Side-chain swaps in a minibinder for an LppA family lipoprotein

The target was an LppA family lipoprotein: MDSEYQKTNSTDTAQANKDLASRPSLEESATDLKQAVEQLAAYASSLVPGMTWQPDTASSPYACDAPYDQTNGRQIHIPAYTTQGGDSAHGGGIPDDVWPQVRDKARELAAGLGATENDPFPFNEKVGDRQARFYGPNGTVLWLATRAISGDTGCRLPAADKPSVSTVVPTTEQPK

The starting design was a 77-residue minibinder: SLEEFLELLKDLSESDALIIIYSYFYKAKKAIKELKRKGRPELILEVYIRILKFFKENGFSDESYIQVLRFLKRLLR

Computed backbone of the complex, before any changes:
Amino acid sequence: MDSEYQKTNSTDTAQANKDLASRPSLEESATDLKQAVEQLAAYASSLVPGMTWQPDTASSPYACDAPYDQTNGRQIHIPAYTTQGGDSAHGGGIPDDVWPQVRDKARELAAGLGATENDPFPFNEKVGDRQARFYGPNGTVLWLATRAISGDTGCRLPAADKPSVSTVVPTTEQPK
Amino acid sequence: SLEEFLELLKDLSESDALIIIYSYFYKAKKAIKELKRKGRPELILEVYIRILKFFKENGFSDESYIQVLRFLKRLLR
């Protein structure tokens, strides 16, 4: 019985680091994604009387999967925001007649984060059981369902590990 | 616990439950990998079995639980 896991090789890791360097920092990405999730929840509440959303405890950064597994990249999952309000006839949540407006808002917010792709045929789509998942090449995910909103930054470099902006720092700094 | 977590999901639709389940396991990725490193794969198998039982009990589609299995397998790599 062998381990299926293989570390990303140094050539692919070098490319992975270049990809991550071109992305916003982990902290910036997590902030922007959380704002998108909160804006989406607030938008849904604005359309549905009495609807409120309950956030979950923020997650800690996780290690990235291949090809970023040998980089300093990390990812942050935005835990599911959930609601109990809304369409009481179908167990709560975003009513079907409002769903297209909220889905289109999610598409707009996700596109602003580079997540412009979506699943064309979500499984199990029926009254009171809808979903839309938006994703992109930078790893961003925004995921909307009738009663839940979630997201993931995808792999990013923590700000401390991003290449520094060019500076004219004198060599008088004490070397380590 | 897993049982307390699944109890919160009992009355949710398949789509809502999937989002929340992915979120739960993605947050737990480090802890699950630690169980494998410590030689406790039976605890991970119990998680797989309980999730499959939950899906069957709630009439979730076969496609959904196959995708969760694939997700958990990748998570444990």

All structures and binding effects described here were computed, not measured.

The first variant, I19D/S64W, was predicted to bind far less tightly than the starting design, which served as the baseline. On the binder's second helix, I19 had nestled against target W143, A145 and A148, while S64, on the fourth helix, only grazed target F123. The variant could not be placed reliably. Burying a charged aspartate among nonpolar side chains is a plausible cause, though the bulky tryptophan may have contributed.

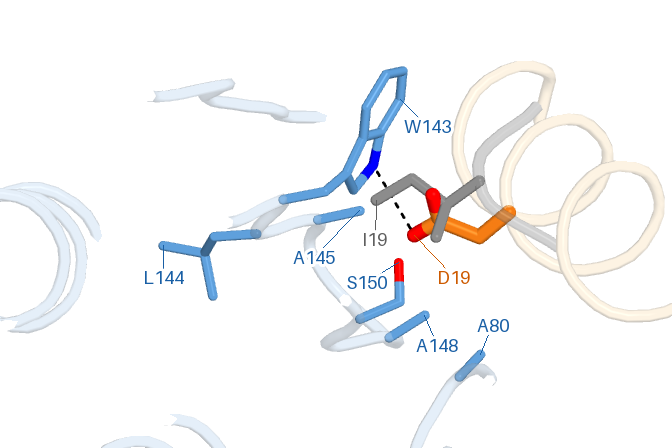
I19D beside target W143, A145 and A148, with the old side chain gray, the new one orange and target residues blue. The close-ups each come from a single predicted structure, whose polar contacts are dashed; only those that persist from model to model count as bonds in the text.

With E14A/S23I, modelled binding moved sharply downward. Binder E14 had sat near the like-charged target D129, and S23, midway along the second helix, had hydrogen-bonded to target H77 and the backbone of A80. No dependable complex emerged. Isoleucine is larger than serine and has no hydroxyl, which may have outweighed any relief from charge repulsion.

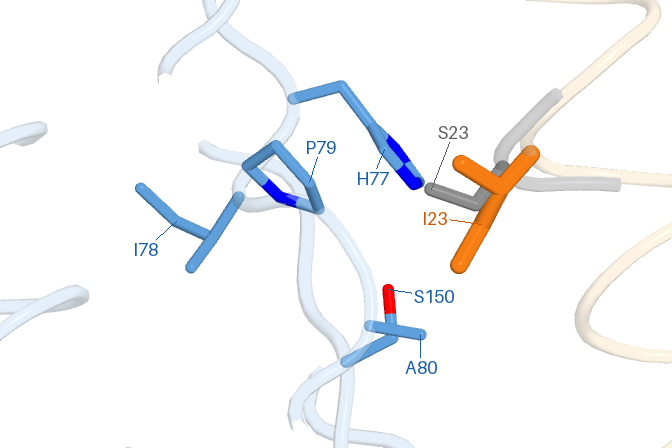
S23I with target H77, P79 and A80.

Next came S15R/R77H, probably much looser than the baseline according to the prediction. Binder S15, near the start of the second helix, had hydrogen-bonded to target D129 and Q131, whereas the binder's last residue, R77, had no steady partner. The new arrangement was uncertain, but arginine may have been too long for the serine's niche, even with an aspartate nearby.

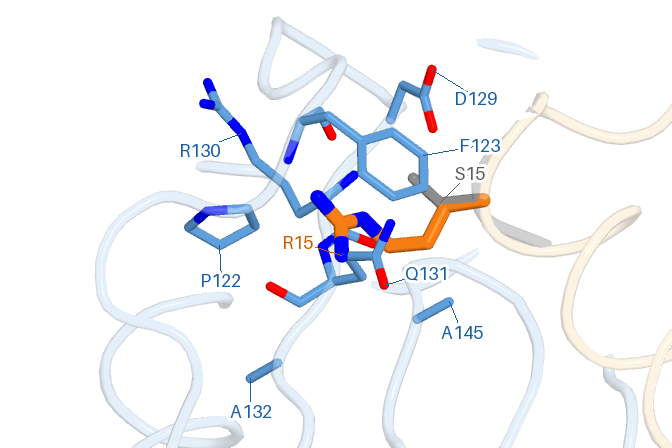
S15R with target F123, D129 and Q131.

The computed consequence of S13D/E14M was greatly weakened binding, with no trustworthy placement. Binder S13, in the loop leading into the second helix, had hydrogen-bonded to target D129. Methionine removed the negative charge at binder position 14, but aspartate added one next door, plausibly turning a hydrogen bond into a repulsion.

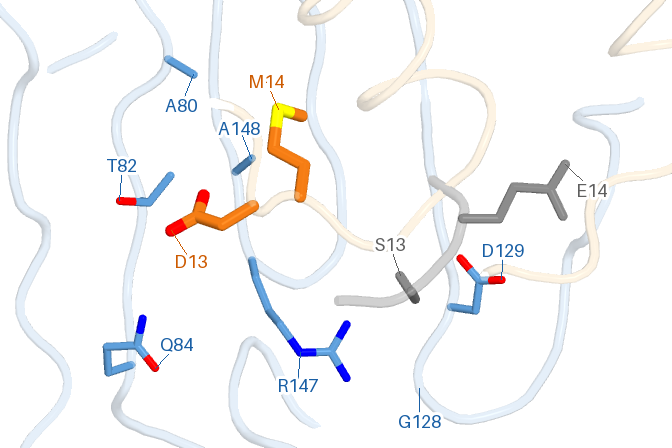
S13D/E14M with target G128, D129 and R147.

I19V/Y26E seemed to hurt predicted binding. Valine trimmed the binder side chain facing target W143, A145 and A148, and glutamate replaced a ring that had rested against target Y62 and H77. With two second-helix contacts altered and no clear structure, the loss could not be assigned to either swap.

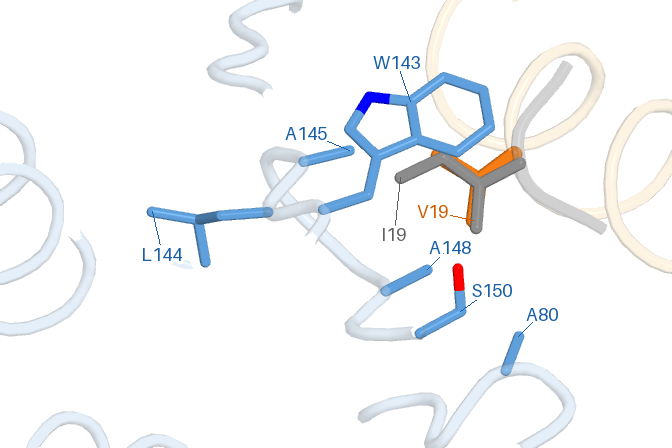
I19V with target W143, A145 and A148.

The E14V/S61D variant was expected to bind far less tightly than the baseline. It removed a binder charge near target D129 and added one at loop residue S61, which had brushed target F123. Its position on the target was unresolved. Valine is a poor helix former and aspartate a poor partner for an aromatic face, so either could have been responsible.

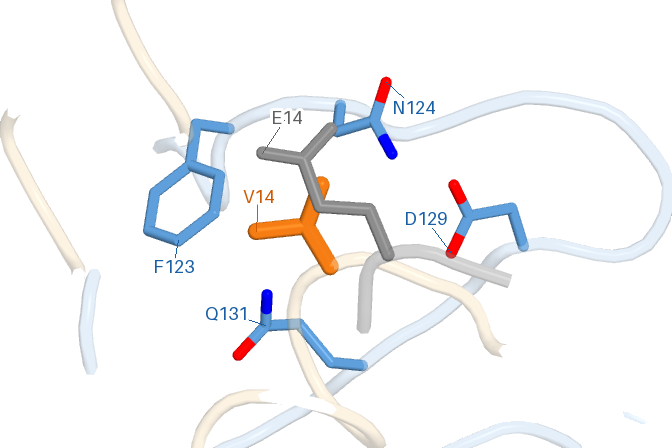
E14V with target F123, N124 and D129.

After D16K/Y26Q, computed binding fell steeply, and no convincing complex formed. Binder D16 had made a salt bridge with target R147 and hydrogen bonds to the backbone of T146 and R147. Lysine would put a positive charge beside that arginine, while glutamine would take the binder's ring away from target Y62 and H77. Both changes may have been costly.

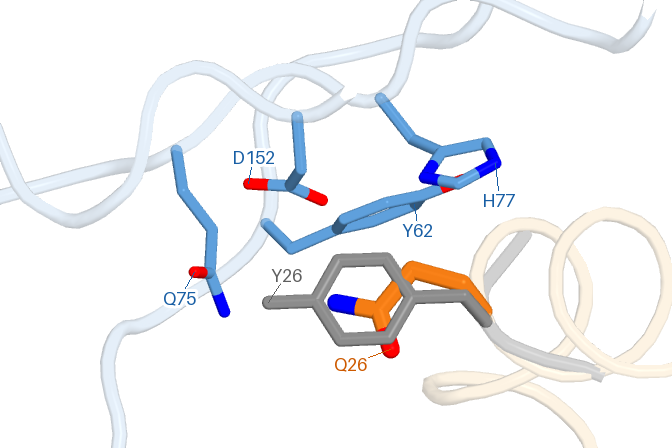
Y26Q with target Y62, H77 and D152.

E14D/K29M came out as probably much looser in the model. Aspartate kept the binder's negative charge near target D129 on a shorter side chain, and methionine replaced a second-helix lysine that scarcely reached target A63. The variant had no settled orientation, and those marginal contacts did not explain so large a drop.

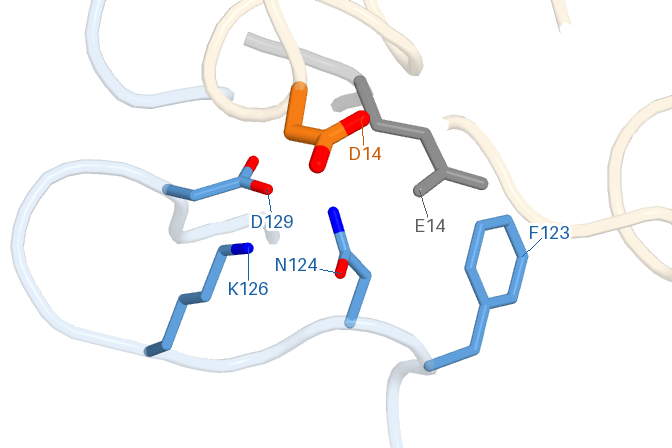
E14D with target N124, K126 and D129.

The predicted result of D16S/K29R was strengthened binding, and this variant became the baseline. Binder S16 gave up the salt bridge to target R147 and the bond to T146, yet still touched R147 and hydrogen-bonded to its backbone. Farther along the helix, R29 lay against target Y62 and hydrogen-bonded to S60 and the backbone of S60 and P61. Elsewhere, binder E63 and Q67 met target F123, and binder S15 lost its bond to target Q131. Arginine's broad, donor-rich tip may have supplied a new anchor, but neither swap was tried alone.

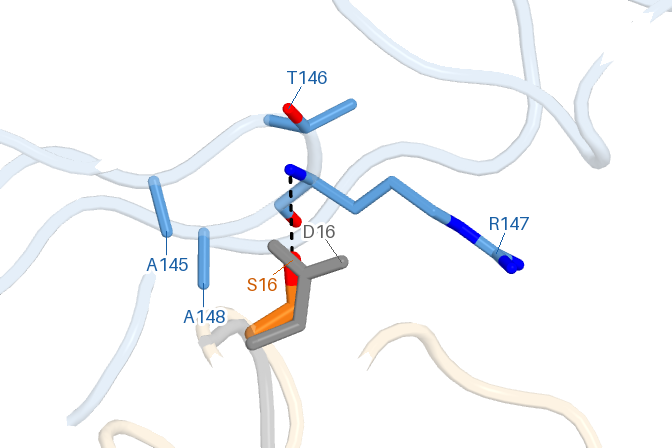
D16S with target T146, R147 and A148.

L18F/Q67F appeared to hurt modelled binding badly. Binder L18 had leaned on target W143 from the second helix, and Q67 on target F123 from the fourth. Pairing aromatic rings can look attractive, but no reliable fit was found. Perhaps one or both sites lacked room for a rigid phenylalanine.

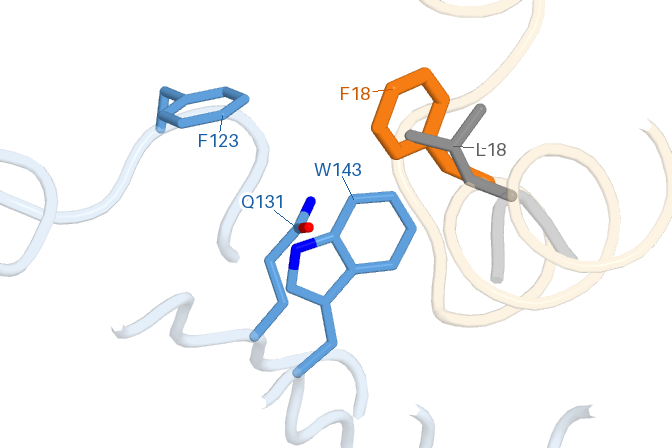
L18F with target F123, Q131 and W143.

Taken alone, Y26R was predicted to bind less tightly than the baseline. The binder's arginine kept the tyrosine's hydrogen bond to target Y62 and its contacts with Y62 and H77, and even added a salt bridge to target D152. The contacts therefore did not account for the loss. Possibly a flat ring fitted better than a flexible, charged chain that had to shed water.

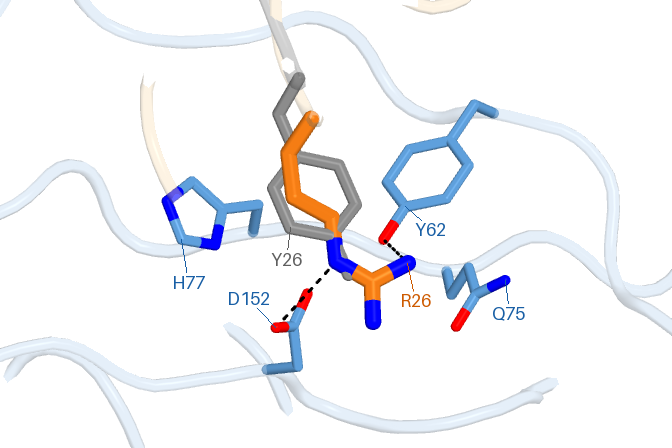
Y26R with target Y62, H77 and D152.

Following K30T/R77Y, binding moved downward in the model. Binder K30 had only skimmed target S60, but in this baseline the terminal R77 formed a salt bridge with target D65. Neither replacement held a lasting contact, so losing that charge pair was a reasonable suspect.

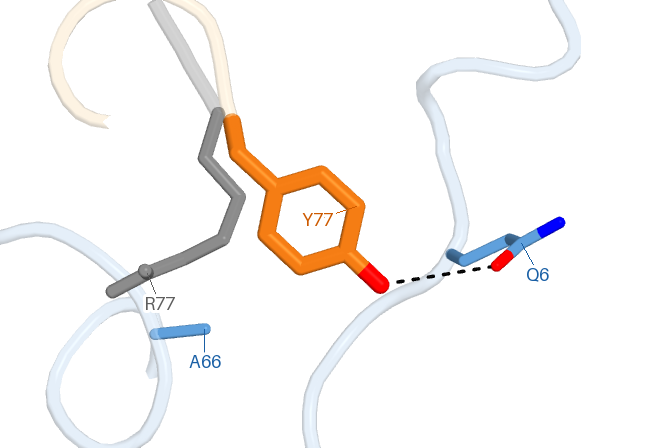
R77Y with target Q6 and A66.

S13R/Y26L was flagged by the prediction as probably far looser, and its docking was left in doubt. Binder S13 had touched target D129, and Y26 had contacted target Y62 and H77. Leucine could offer neither tyrosine's ring nor its hydrogen bond to Y62, and arginine may have crowded the binder's loop despite its complementary charge.

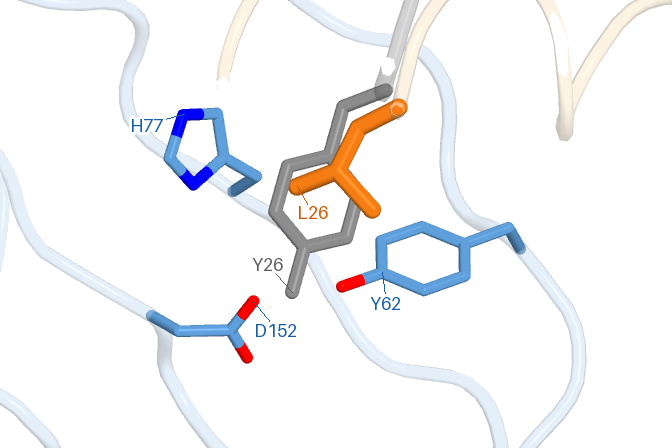
Y26L with target Y62, H77 and D152.

The computed effect of I19V by itself was greatly strengthened binding, and it was carried forward. Binder I19 had contacted target W143, L144, A145 and A148, whereas valine, one carbon smaller, touched only W143 and A148. Binder S15 regained its hydrogen bond to target Q131 and binder R74 paired with target D65, although binder Q67 left target F123. The smaller side chain may have let the helix seat more comfortably. In hindsight, Y26E was the likelier culprit in I19V/Y26E, though that variant had a different background.

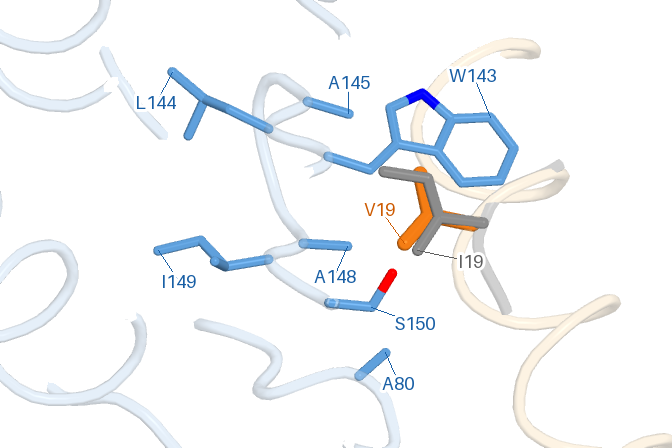
I19V with target W143, L144, A145 and A148.

V19I/R77F looked very harmful to predicted binding. The restored isoleucine again touched target L144 and A145 as well as W143 and A148. At the binder's tail, R77 had rested on target Y5, while phenylalanine only just reached target M1. The tail may have mattered, but undoing the valine swap probably explained much of the loss. Touching more residues did not mean a better fit.

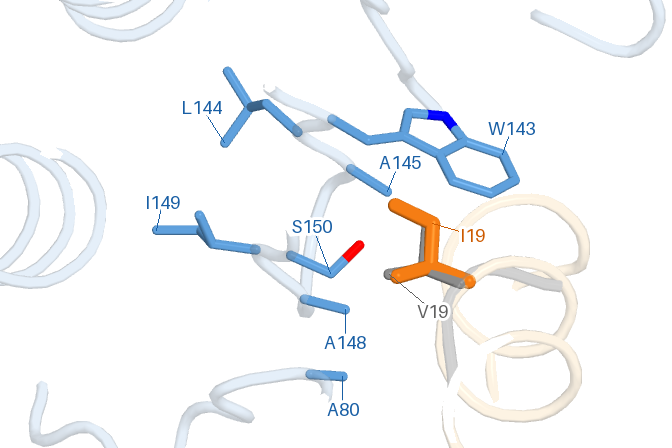
V19I with target W143, L144, A145 and A148.

The S15N/Q67E variant was expected to bind more tightly than the baseline, and replaced it. Binder N15 kept serine's hydrogen bonds to target D129, added one to that residue's backbone and packed against it, while still touching Q131 without bonding to it. Binder E67 met target F123, and binder K27 gained contact with target T57, including a bond to its backbone. In exchange, binder Y26 and R29 lost hydrogen bonds to target Y62 and S60, respectively, and binder R74 lost its salt bridge. A fuller grip on D129 by the amide may have helped, but the two swaps could not be separated.

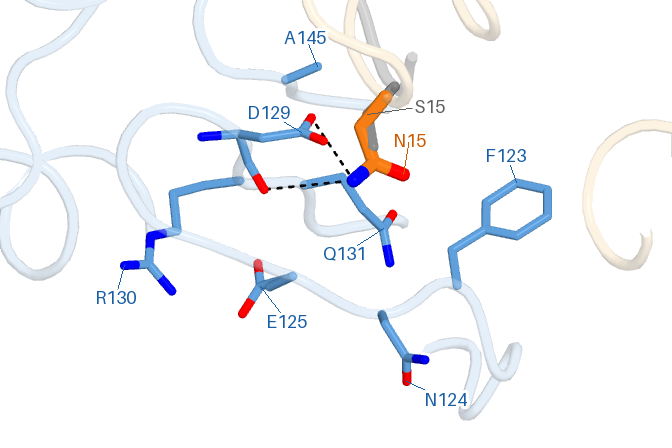
S15N with target D129, R130 and Q131.

With Y22I, modelled binding dropped a long way. Binder Y22, in the middle of the second helix, had lain against target W143, and isoleucine found no stable partner. The binder shifted, and its K27 let go of target T57. The shorter, branched side chain apparently could not replace a ring that helped position the helix.

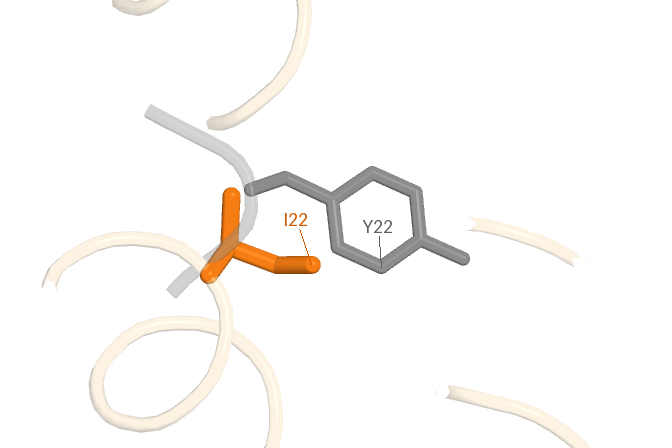
Close-up of the binder's Y22I swap.

D11Q/L12F registered in the prediction as probably much looser. Both positions lay in the loop before the binder's second helix. Position 11 had no consistent contact before or after, but L12 had packed against target R147, and phenylalanine did not. The binder moved, and its K27 lost touch with target T57 and P79. This suggested that leucine helped hold the helix in place, though an effect of D11Q on the loop could not be excluded.

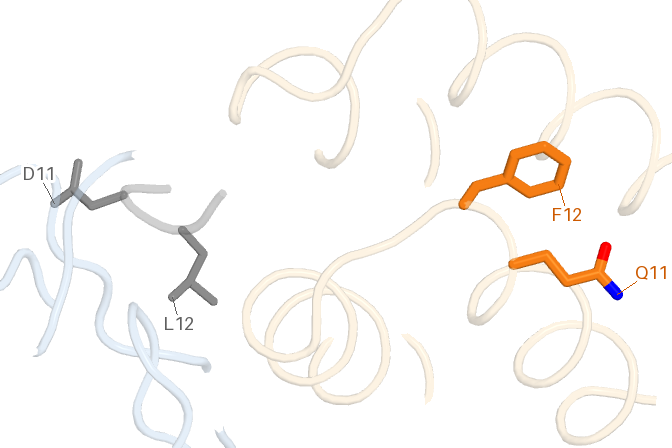
Close-up of the binder's D11Q/L12F swaps.

The best design overall carried S15N/D16S/I19V/K29R/Q67E and was predicted to bind far better than the start, with a confidently modelled interface.

Its sequence was: SLEEFLELLKDLSENSALVIIYSYFYKARKAIKELKRKGRPELILEVYIRILKFFKENGFSDESYIEVLRFLKRLLR

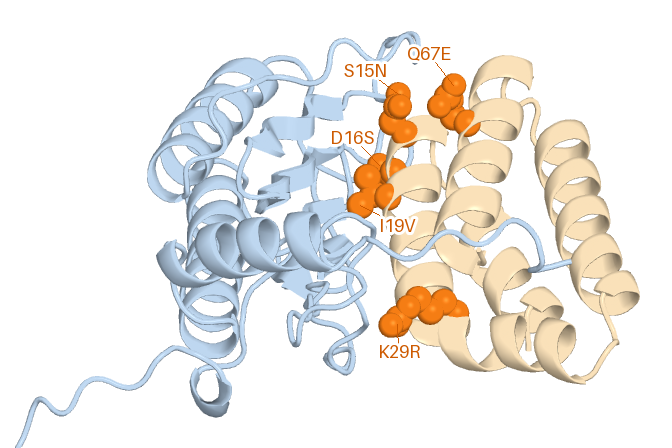
The whole final complex, with the target pale blue, the binder pale orange and side chains that differ from the start as orange spheres.

For this target, the predictions favored an interface carried by the binder's second helix. At its center, binder L18, V19 and Y22 gathered around target W143. Single swaps gave the clearest lessons: a small nonpolar valine over isoleucine at position 19, tyrosine over isoleucine at 22, and tyrosine over arginine at 26, facing target Y62 and H77.

Around that center, where the evidence came from paired swaps, the favored binder had compact polar side chains: S13 and N15 for target D129, S16 for the backbone of target R147, and S23 for target H77 and A80. Aliphatic binder residues L12 and I20 lay against target R147 and T82. Longer ones worked at the edges, with binder K27 pairing with target D56, R29 resting on target Y62, and E67 on target F123, although I20 and K27 were never varied.

The predictions disfavored variants that put charge at binder position 13 or 19, lysine at 16, or extra bulk at 12, 18 or 23, as well as arginine at 15 and any removal of the rings at 22 and 26. No variant that changed E14 improved on its baseline, despite the like charge nearby, though each carried a second swap. Overall, side chains sized to their sites seemed to count for more than added contacts or salt bridges.